Side-chain replacements in a nanobody designed against an HPt domain

A leucine exposed on a helix, with serines close by on the same face, lay at the centre of the site. The target was an HPt domain-containing protein from Alphaproteobacteria, and the binder was a 119-residue nanobody. All structures, and the effects of all sequence changes, were inferred by computation rather than measured.

Target sequence: MAFEEYKAEISLLLSQISGDPGNAHEIQMRLHTLFGTMRAEGLPVPEDLKTLEAELEESFGPAAPKT

Starting binder: QVQLVESGGGLVQPGGSLRLSCAASGSDSDILDMGWYRQAPGEQRESVASMSLFDEMIYADSVKGRFTISRDNAKNTVALQMNSLKPEDTAVYYCHALYYESGRFNVYWGQGTQVTVSS

Predicted structure:
């Protein structure tokens, strides 16, 4: 999967948080998994999201890659 | 104290155009997502257009090809160009901005801008 496709998927998840703040925990888990999948494919998490990635790892533990 | 300053609404005839603007201030954190929702009387608030920190744009199907979201030179300002307006676009348009602050996602909303499309 191209890096641009990951950025599009992250952007969609972020927009879903804006629209449903009461479901933010589930969307945070999906973001966490997505970051884990990117790392498993050797793709860097963008610098702008490193703080978010670190906070999600603290909350959920190390991310498992998507199968 | 995040504040969203909205401008640009009004009354326009069908087929006309309007441009909305929204500027966020009051936080050092990056904006993760910014855009507009709209709400017509008696209806649920619905997404219109948004732009992520990656400048990825997401549009509702009902506005694709007619509305364009763009970023101003400042990271914290977005504009919505609304062309070929239809009566069904009549609604209050609410700007929003998503931040990640103090371990939480926070969504901030503008006061709303009336857009009316009528003969």
């Amino acid at each position: 999967m191209a890096f641009e496709e990951y950025k599009a998927e992250i952007s969609l998840l972020l927009s879903q948080i804006s629209g449903d703040p009461g479901n933010a925990h589930e969307i945070q888990m999906r973001l966490h998994t997505l970051f884990g999948t990117m790392r498993a494919e050797g793709l860097p998490v963008p610098e702008d999201l490193k703080t978010l990635e670190a906070e999600l790892e603290e909350s959920f533990g190390p991310a498992a890659p998507k199968t | 104290q995040v504040q969203l300053v909205e401008s640009g609404g009004g009354l326009v005839q069908p087929g006309g155009s309007l441009r909305l603007s929204c500027a966020a201030s009051g936080s050092d954190s990056d904006i993760l997502d910014m855009g507009w929702y709209r709400q017509a009387p008696g209806e649920q608030r619905e997404s219109v257009a948004s732009m992520s920190l990656f400048d990825e744009m997401i549009y509702a199907d009902s506005v694709k090809g007619r509305f364009t979201i763009s970023r101003d030179n400042a990271k914290n300002t977005v504009a919505l160009q609304m062309n070929s307006l239809k009566p069904e676009d009549t609604a209050v348009y609410y700007c929003h901005a998503l931040y990640y602050e103090s371990g939480r996602f926070n969504v901030y909303w503008g006061q709303g801008t009336q857009v009316t499309v009528s003969s």

Residues were numbered sequentially along each chain, not by an antibody scheme. Each variant was made from, and compared with, the parent, the best design up to that point. All replacements were in the binder.

The first variant was L32->G/D33->I/L98->Y/Y100->G. In CDR1, L32 touched target L14, and D33 lay against target L14 and S15 and hydrogen-bonded to S18. In CDR3, L98 met target L14 and I17, and Y100 met L52 and E55. The variant was predicted to bind much worse, and no reliable pose emerged. Stripping two large side chains and the hydrogen-bonding carboxylate together probably removed too much of the interface.

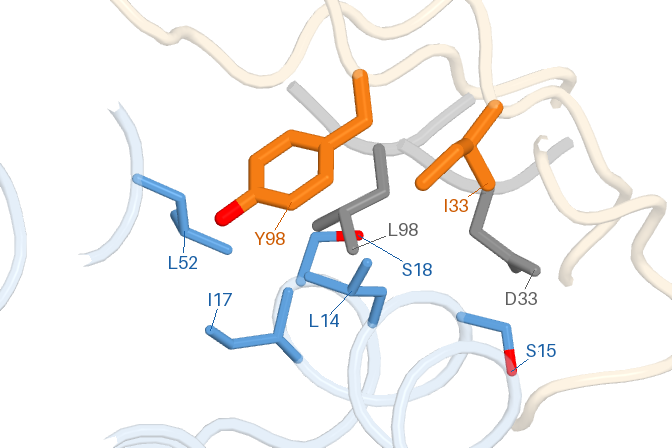
L98->Y and D33->I near target L14, S15, I17 and S18, with old side chains gray, new ones orange and target residues blue. The close-ups each come from a single predicted structure, whose polar contacts are dashed; the discussion ignores those that don't recur across predictions.

D33->K/S50->K/L98->I/G103->S altered D33 and L98 again, along with S50 (CDR2) and G103 (CDR3), which grazed target S15 and E55, respectively. The predicted grip was far looser, and the binder could not be placed with confidence. Two long lysines may have fitted poorly against the target's serine-lined face.

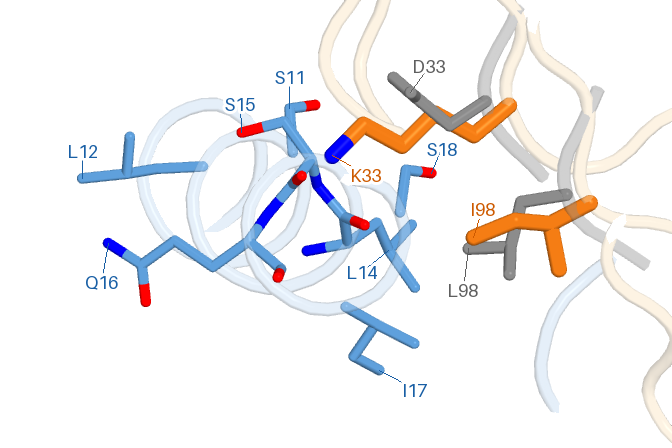
D33->K and L98->I laid onto the parent's pose, near target L14, S15, I17 and S18.

L53->Q/E56->Q changed CDR2, where L53 rested on target D48 and L49, and E56 touched target A8 and S11 near the like-charged E4. This left a weaker predicted binder. Q53 hydrogen-bonded to the backbone of target D48 but lost L49, and Q56 kept only S11. The lost nonpolar packing apparently outweighed the new bond and any relief of repulsion.

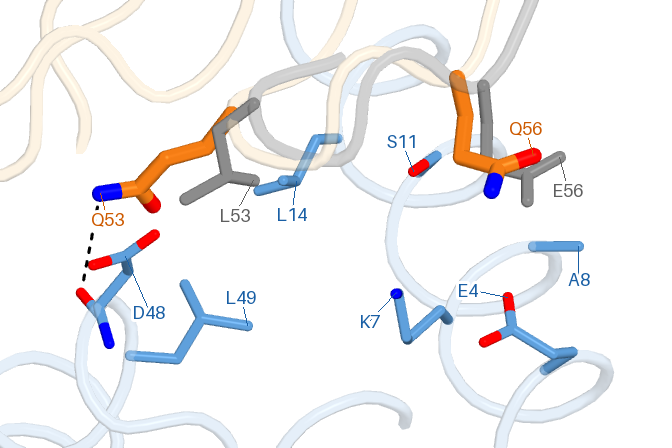
E56->Q and L53->Q near target E4, A8, S11, D48 and L49.

L32->D/I58->L/H96->F/L98->G replaced both leucines that met target L14, as well as I58 (CDR2), against target L12, and H96 (CDR3), at the edge of target S18. The variant was expected to bind far worse and had no dependable pose. Neither aspartate nor glycine was likely to cover L14 as leucine had.

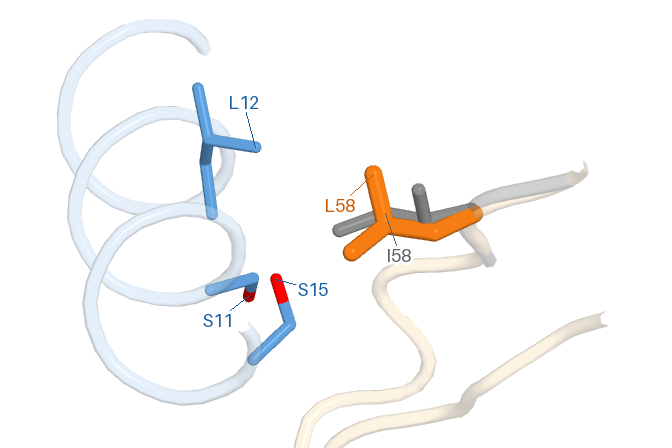
I58->L laid onto the parent's pose, near target S11, L12 and S15.

L32->G/F54->Y/L98->M/F105->E combined the same leucines with two aromatics. F54 (CDR2) sat among target K7, I10, P46 and L49, and F105 (CDR3) lay on target I17, Q28 and L52. The modelled grip was much looser, with no settled pose. A charge on the largely nonpolar surface under F105 and the missing side chain at 32 were both plausible causes.

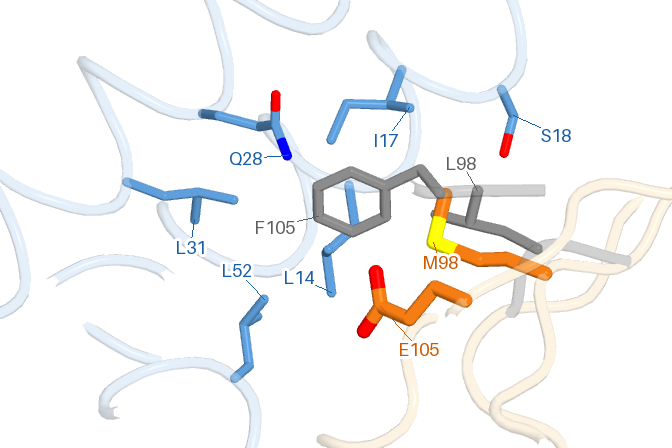
F105->E and L98->M laid onto the parent's pose, near target L14, I17, Q28 and L52.

D30->V/F54->L/G103->R/F105->Y changed those aromatics, the peripheral G103, and D30 (CDR1), which lay near the like-charged target D48. The result was a stronger predicted binder, which became the parent. V30 made no steady contact, but the repulsion was gone and binder K75 formed a salt bridge with target D48. L54 kept the phenylalanine's partners, Y105 met target I17, A24 and Q28, and R103 brushed target E55 and S59. Charge relief may have helped, although no replacement was isolated.

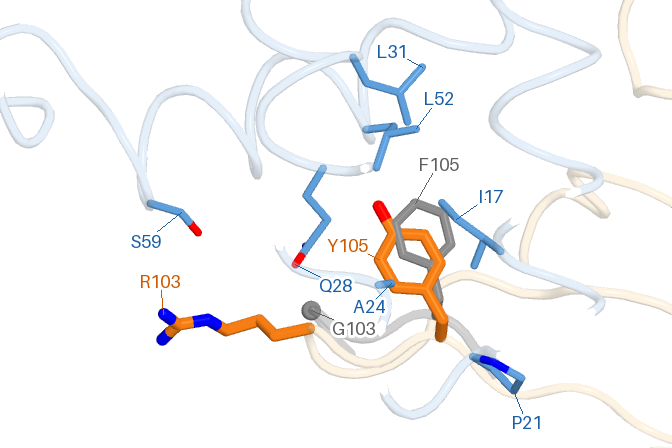
F105->Y and G103->R near target I17, A24, Q28 and S59.

L32->I/L53->Y/L98->V/Y100->L exchanged the residues on target L14 (L32), D48 and L49 (L53), I17 and S18 (L98), and L52 and E55 (Y100). The variant was predicted to bind much worse. I32 still met target L14 and Y53 moved to L52, while V98 kept only I17 and L100 only E55. Binder D33 lost its hydrogen bond to target S18, and the K75 salt bridge broke, suggesting that shape mattered as well as hydrophobicity.

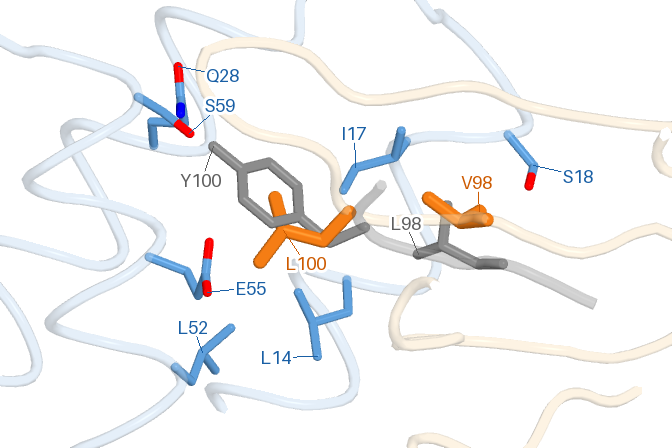
Y100->L and L98->V near target I17, S18, L52 and E55.

L32->Y/L54->V enlarged the side chain on target L14 and shortened the one among target K7, I10, P46 and L49. The computed grip was looser than the parent's. Y32 reached on to target L49 and L52, hydrogen-bonding to the L52 backbone, but V54 lost I10. The added contacts apparently did not make up for a less well-filled pocket.

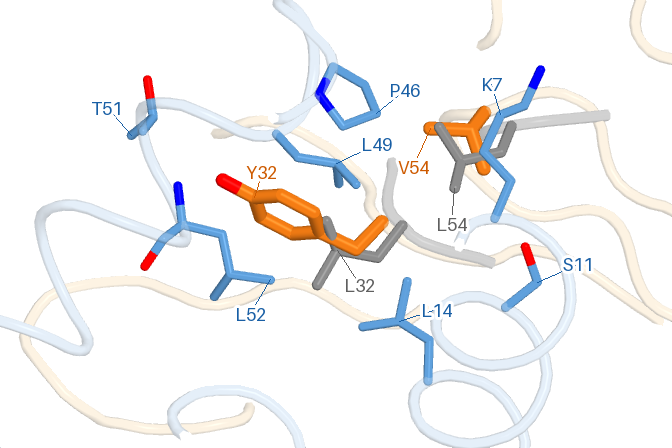
L54->V and L32->Y near target K7, L14, L49 and L52.

L32->S/L54->A/Y100->R/R103->L involved the same leucines, Y100 on target L52 and E55, and the lightly engaged R103. It left a far weaker predicted binder, lacking a credible pose. Serine and alanine were probably too small to substitute for the leucines.

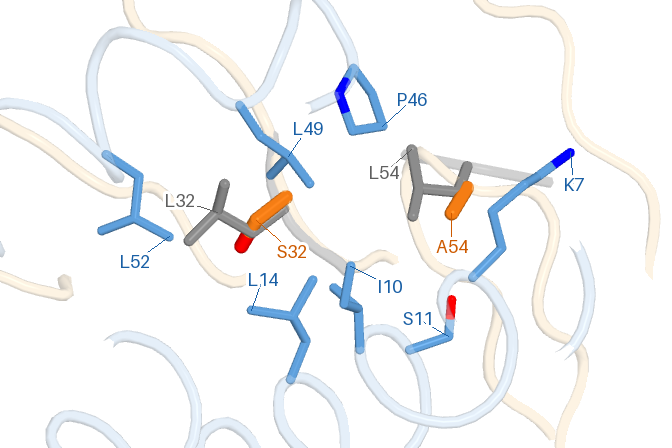
L54->A and L32->S laid onto the parent's pose, near target I10, L14 and L49.

D33->E/E56->V/Y100->L/Y105->F changed the hydrogen-bond partner of target S18, the glutamate over target K7, A8 and S11, and the tyrosines on target L52 and I17, respectively. The variant was predicted to bind about as well, and the parent was retained. E33 preserved the S18 bond, V56 met target K7 and S11, L100 kept the tyrosine's partners, and F105 covered target I17, Q28, L52 and L56. Each replacement seemed to preserve the main role of its position.

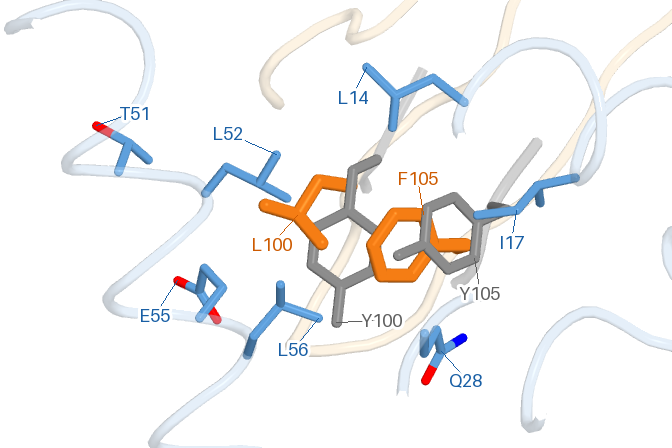
Y105->F and Y100->L near target I17, Q28, L52, E55 and L56.

L32->E/L54->G/H96->R/Y105->V replaced the residues on target L14, in the I10 pocket, beside S18 and over I17. The expected grip was far looser, and no pose was trustworthy. Three nonpolar surfaces presumably lost their cover at once.

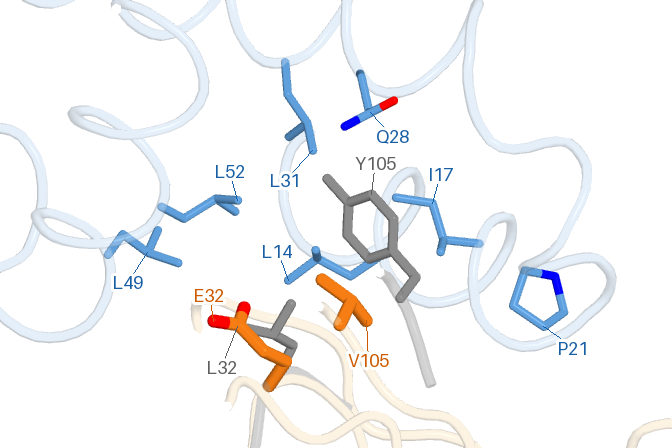
Y105->V and L32->E laid onto the parent's pose, near target L14, I17 and Q28.

S50->T/L54->F/Y100->R/Y105->K restored the starting residue in the I10 pocket and changed S50, beside target S15, and the tyrosines on target L52 and I17. This gave a weaker predicted binder. T50 met target S15, F54 matched the leucine's contacts, and R100 touched target T51 and L52 and hydrogen-bonded to the D48 backbone. K105 made no lasting contact, so the missing ring was a likely cost.

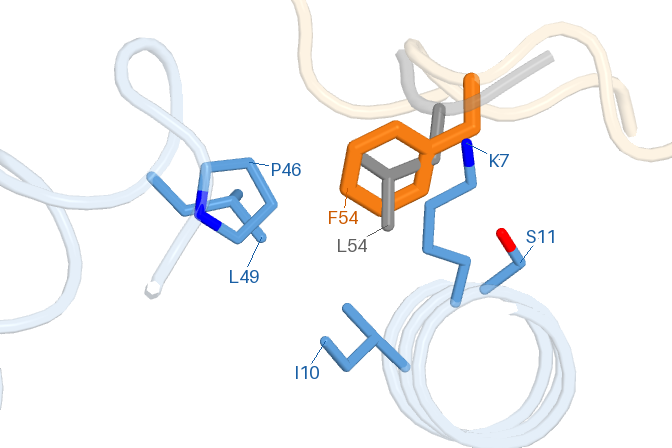
L54->F near target K7, I10, P46 and L49.

L53->P/L54->E/I58->L/R103->S altered the adjacent leucines that met target L49, together with I58, on target S11 and L12, and the peripheral R103. The variant was modelled to bind far worse and yielded no reliable pose. Proline may have distorted CDR2, and glutamate put a charge in a mostly nonpolar pocket.

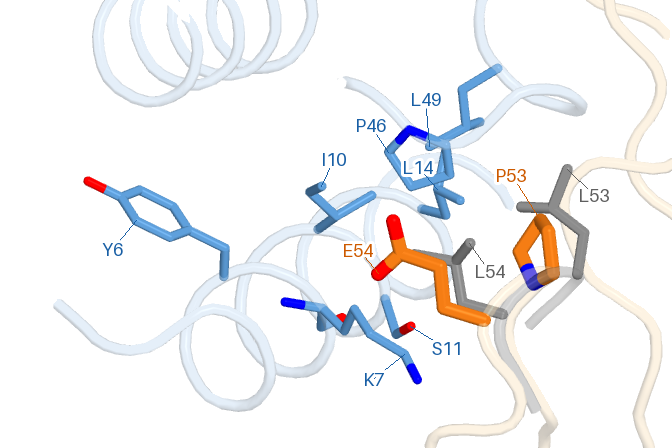
L54->E and L53->P laid onto the parent's pose, near target K7, I10, P46 and L49.

D33->Y/S52->L/L53->Y/I58->N replaced D33 and S52 (CDR2), hydrogen-bonded to target S18 and S11, respectively, plus L53 on target D48 and L49 and I58 on S11 and L12. The predicted grip was much looser, with placement uncertain. Bulky residues probably could not reproduce the short polar links to the helix.

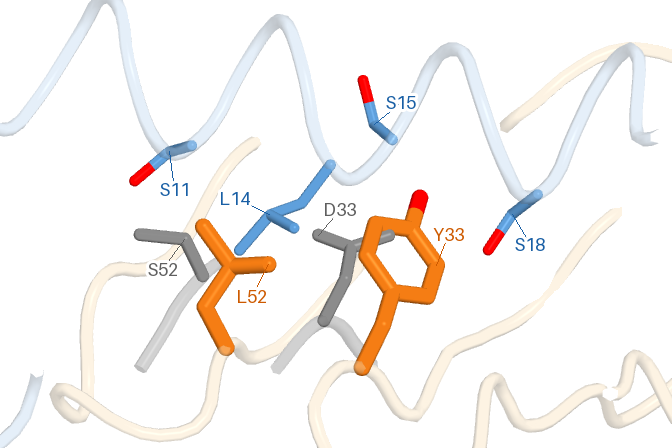
D33->Y and S52->L near target S11, L14, S15 and S18.

L53->I/Y100->P changed the residues on target D48 and L49 and on target L52 and E55. It left a stronger predicted binder and was carried forward. I53 met target L52, while P100 only skimmed target S59 and F60. Binder L54 traded target P46 for D48 and L52, and L98 regained target L14, although the K75 salt bridge was lost. The gain may have come from this repacking, since proline itself offered little contact.

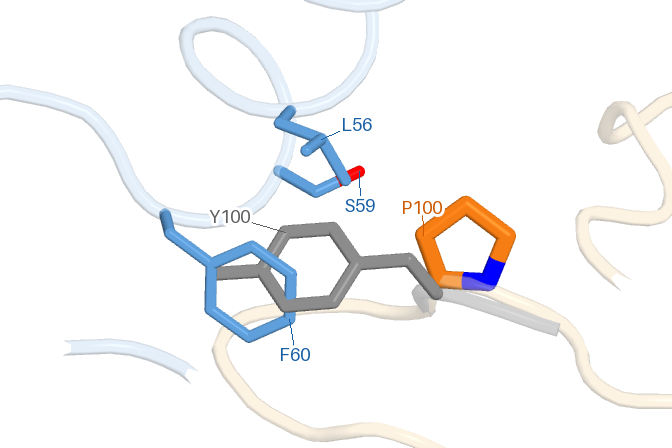
Y100->P, with the old binder laid onto the new pose, near target L56, S59 and F60.

S50->Q/S52->R lengthened the serine beside target S15 and the serine hydrogen-bonded to target S11. The variant was predicted to bind much worse, and no convincing pose was found. There was probably too little room for long side chains so near the helix.

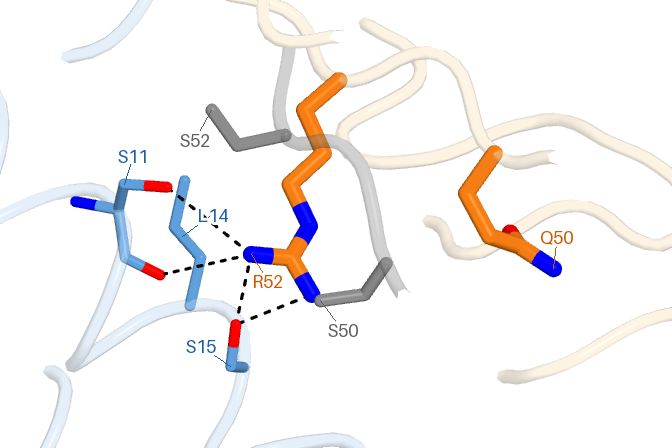
S52->R and S50->Q near target S11, L14 and S15.

L32->F/S50->T changed L32, now against target L14 and L56, and S50, beside target S15. The computed grip was far looser. F32 met target L14, L49 and L52, and T50 met S15, but the pose shifted. Binder D33 lost its bond to target S18, and I53 left target L52. The extra bulk may have pushed the binder out of register.

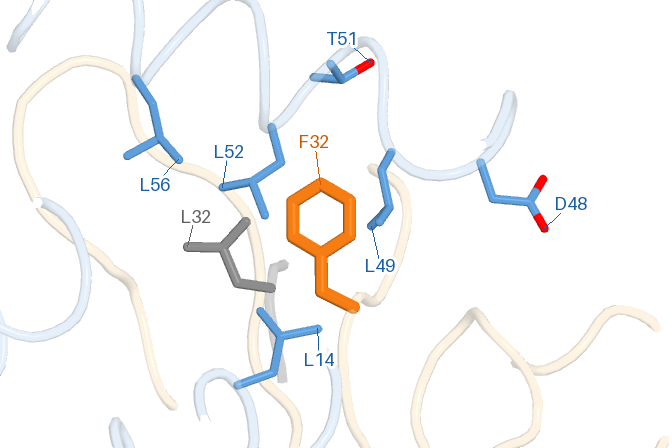
L32->F near target L14, L49, L52 and L56.

L54->I/E56->D/R104->S/V107->A changed L54 in the I10 pocket, E56 over target K7, A8 and S11, and two CDR3 residues, R104 at the edge of target F60 and V107 on target S18 and P21. This left a much weaker predicted binder in a shifted pose. I54 exchanged target D48 and L52 for P46, D56 kept only S11, A107 lost P21, and S104 brushed Q28. The hydrogen bonds from binder D33 and Y105 to target S18 and Q28 disappeared. Altered branching and shorter side chains may together have unseated the loops.

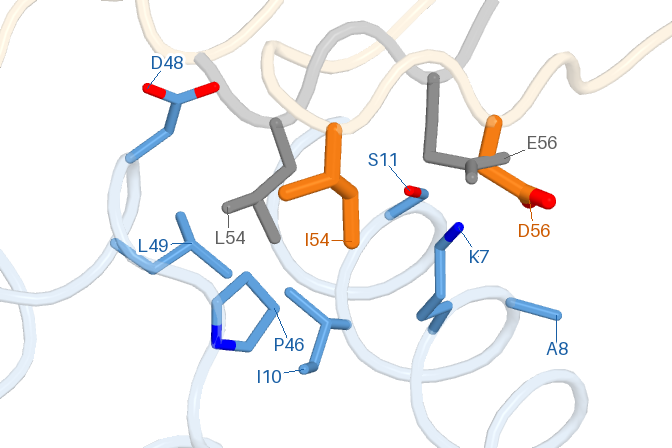
L54->I and E56->D near target K7, I10, S11, P46 and L49.

D55->R/E56->V/P100->I/S102->G changed D55 (CDR2), which had no steady contact, E56 over target K7, A8 and S11, and P100 and S102, both skimming target S59. The variant was predicted to bind better and became the parent. V56 met target K7 and S11, R55 stayed free, and I100 and G102 remained marginal. Framework Y37 regained a hydrogen bond to the target G19 backbone. These contacts explained little, though shedding negative charge may have suited the acidic target.

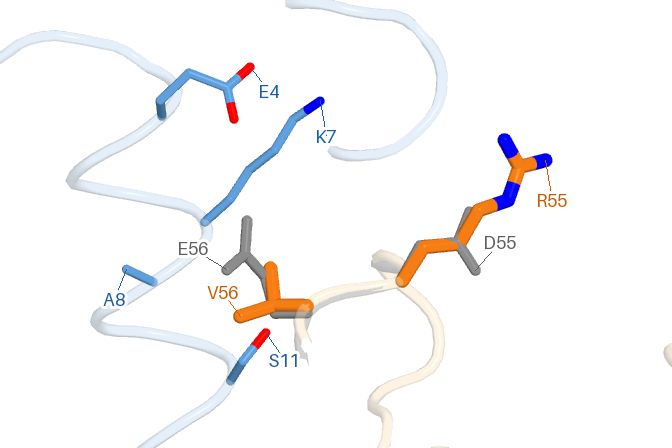
E56->V and D55->R near target E4, K7, A8 and S11.

This design was the best overall, with a confidently modelled interface and far better predicted binding than the start. It carried D30->V/L53->I/F54->L/D55->R/E56->V/Y100->I/S102->G/G103->R/F105->Y.

Final binder: QVQLVESGGGLVQPGGSLRLSCAASGSDSVILDMGWYRQAPGEQRESVASMSILRVMIYADSVKGRFTISRDNAKNTVALQMNSLKPEDTAVYYCHALYIEGRRYNVYWGQGTQVTVSS

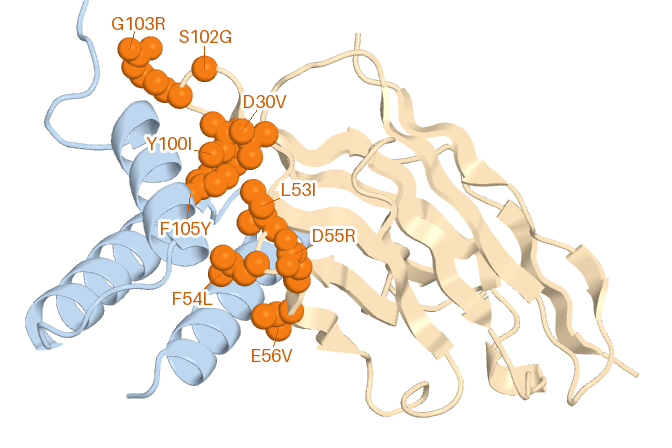
The final complex, with the target pale blue, the binder pale orange and side chains differing from the start as orange spheres.

The predictions favored a nonpolar core flanked by short polar links, although every variant combined several replacements and single-position preferences remained inferences. Binder L32 and L98 covered target L14 and I17, and every variant that changed either fared worse. Position 54 suited leucine, or the starting phenylalanine, against target K7, I10 and L49, with isoleucine at 53 on target L52. Position 105 favored an aromatic ring over target I17 and Q28, while I58 and V107 covered target L12 and P21.

The favored polar links were a carboxylate at binder 33 for target S18 and a serine at 52 for target S11, with a small residue at 50. Position 100 tolerated several nonpolar shapes, valine was accepted at 56, and R103 ended up hydrogen-bonded to the target P65 backbone. The predictions argued against charged or very small residues at binder 32, 54 and 105, and against bulk facing the target's serines. More tentatively, they disfavored acidic side chains near target E4 and D48.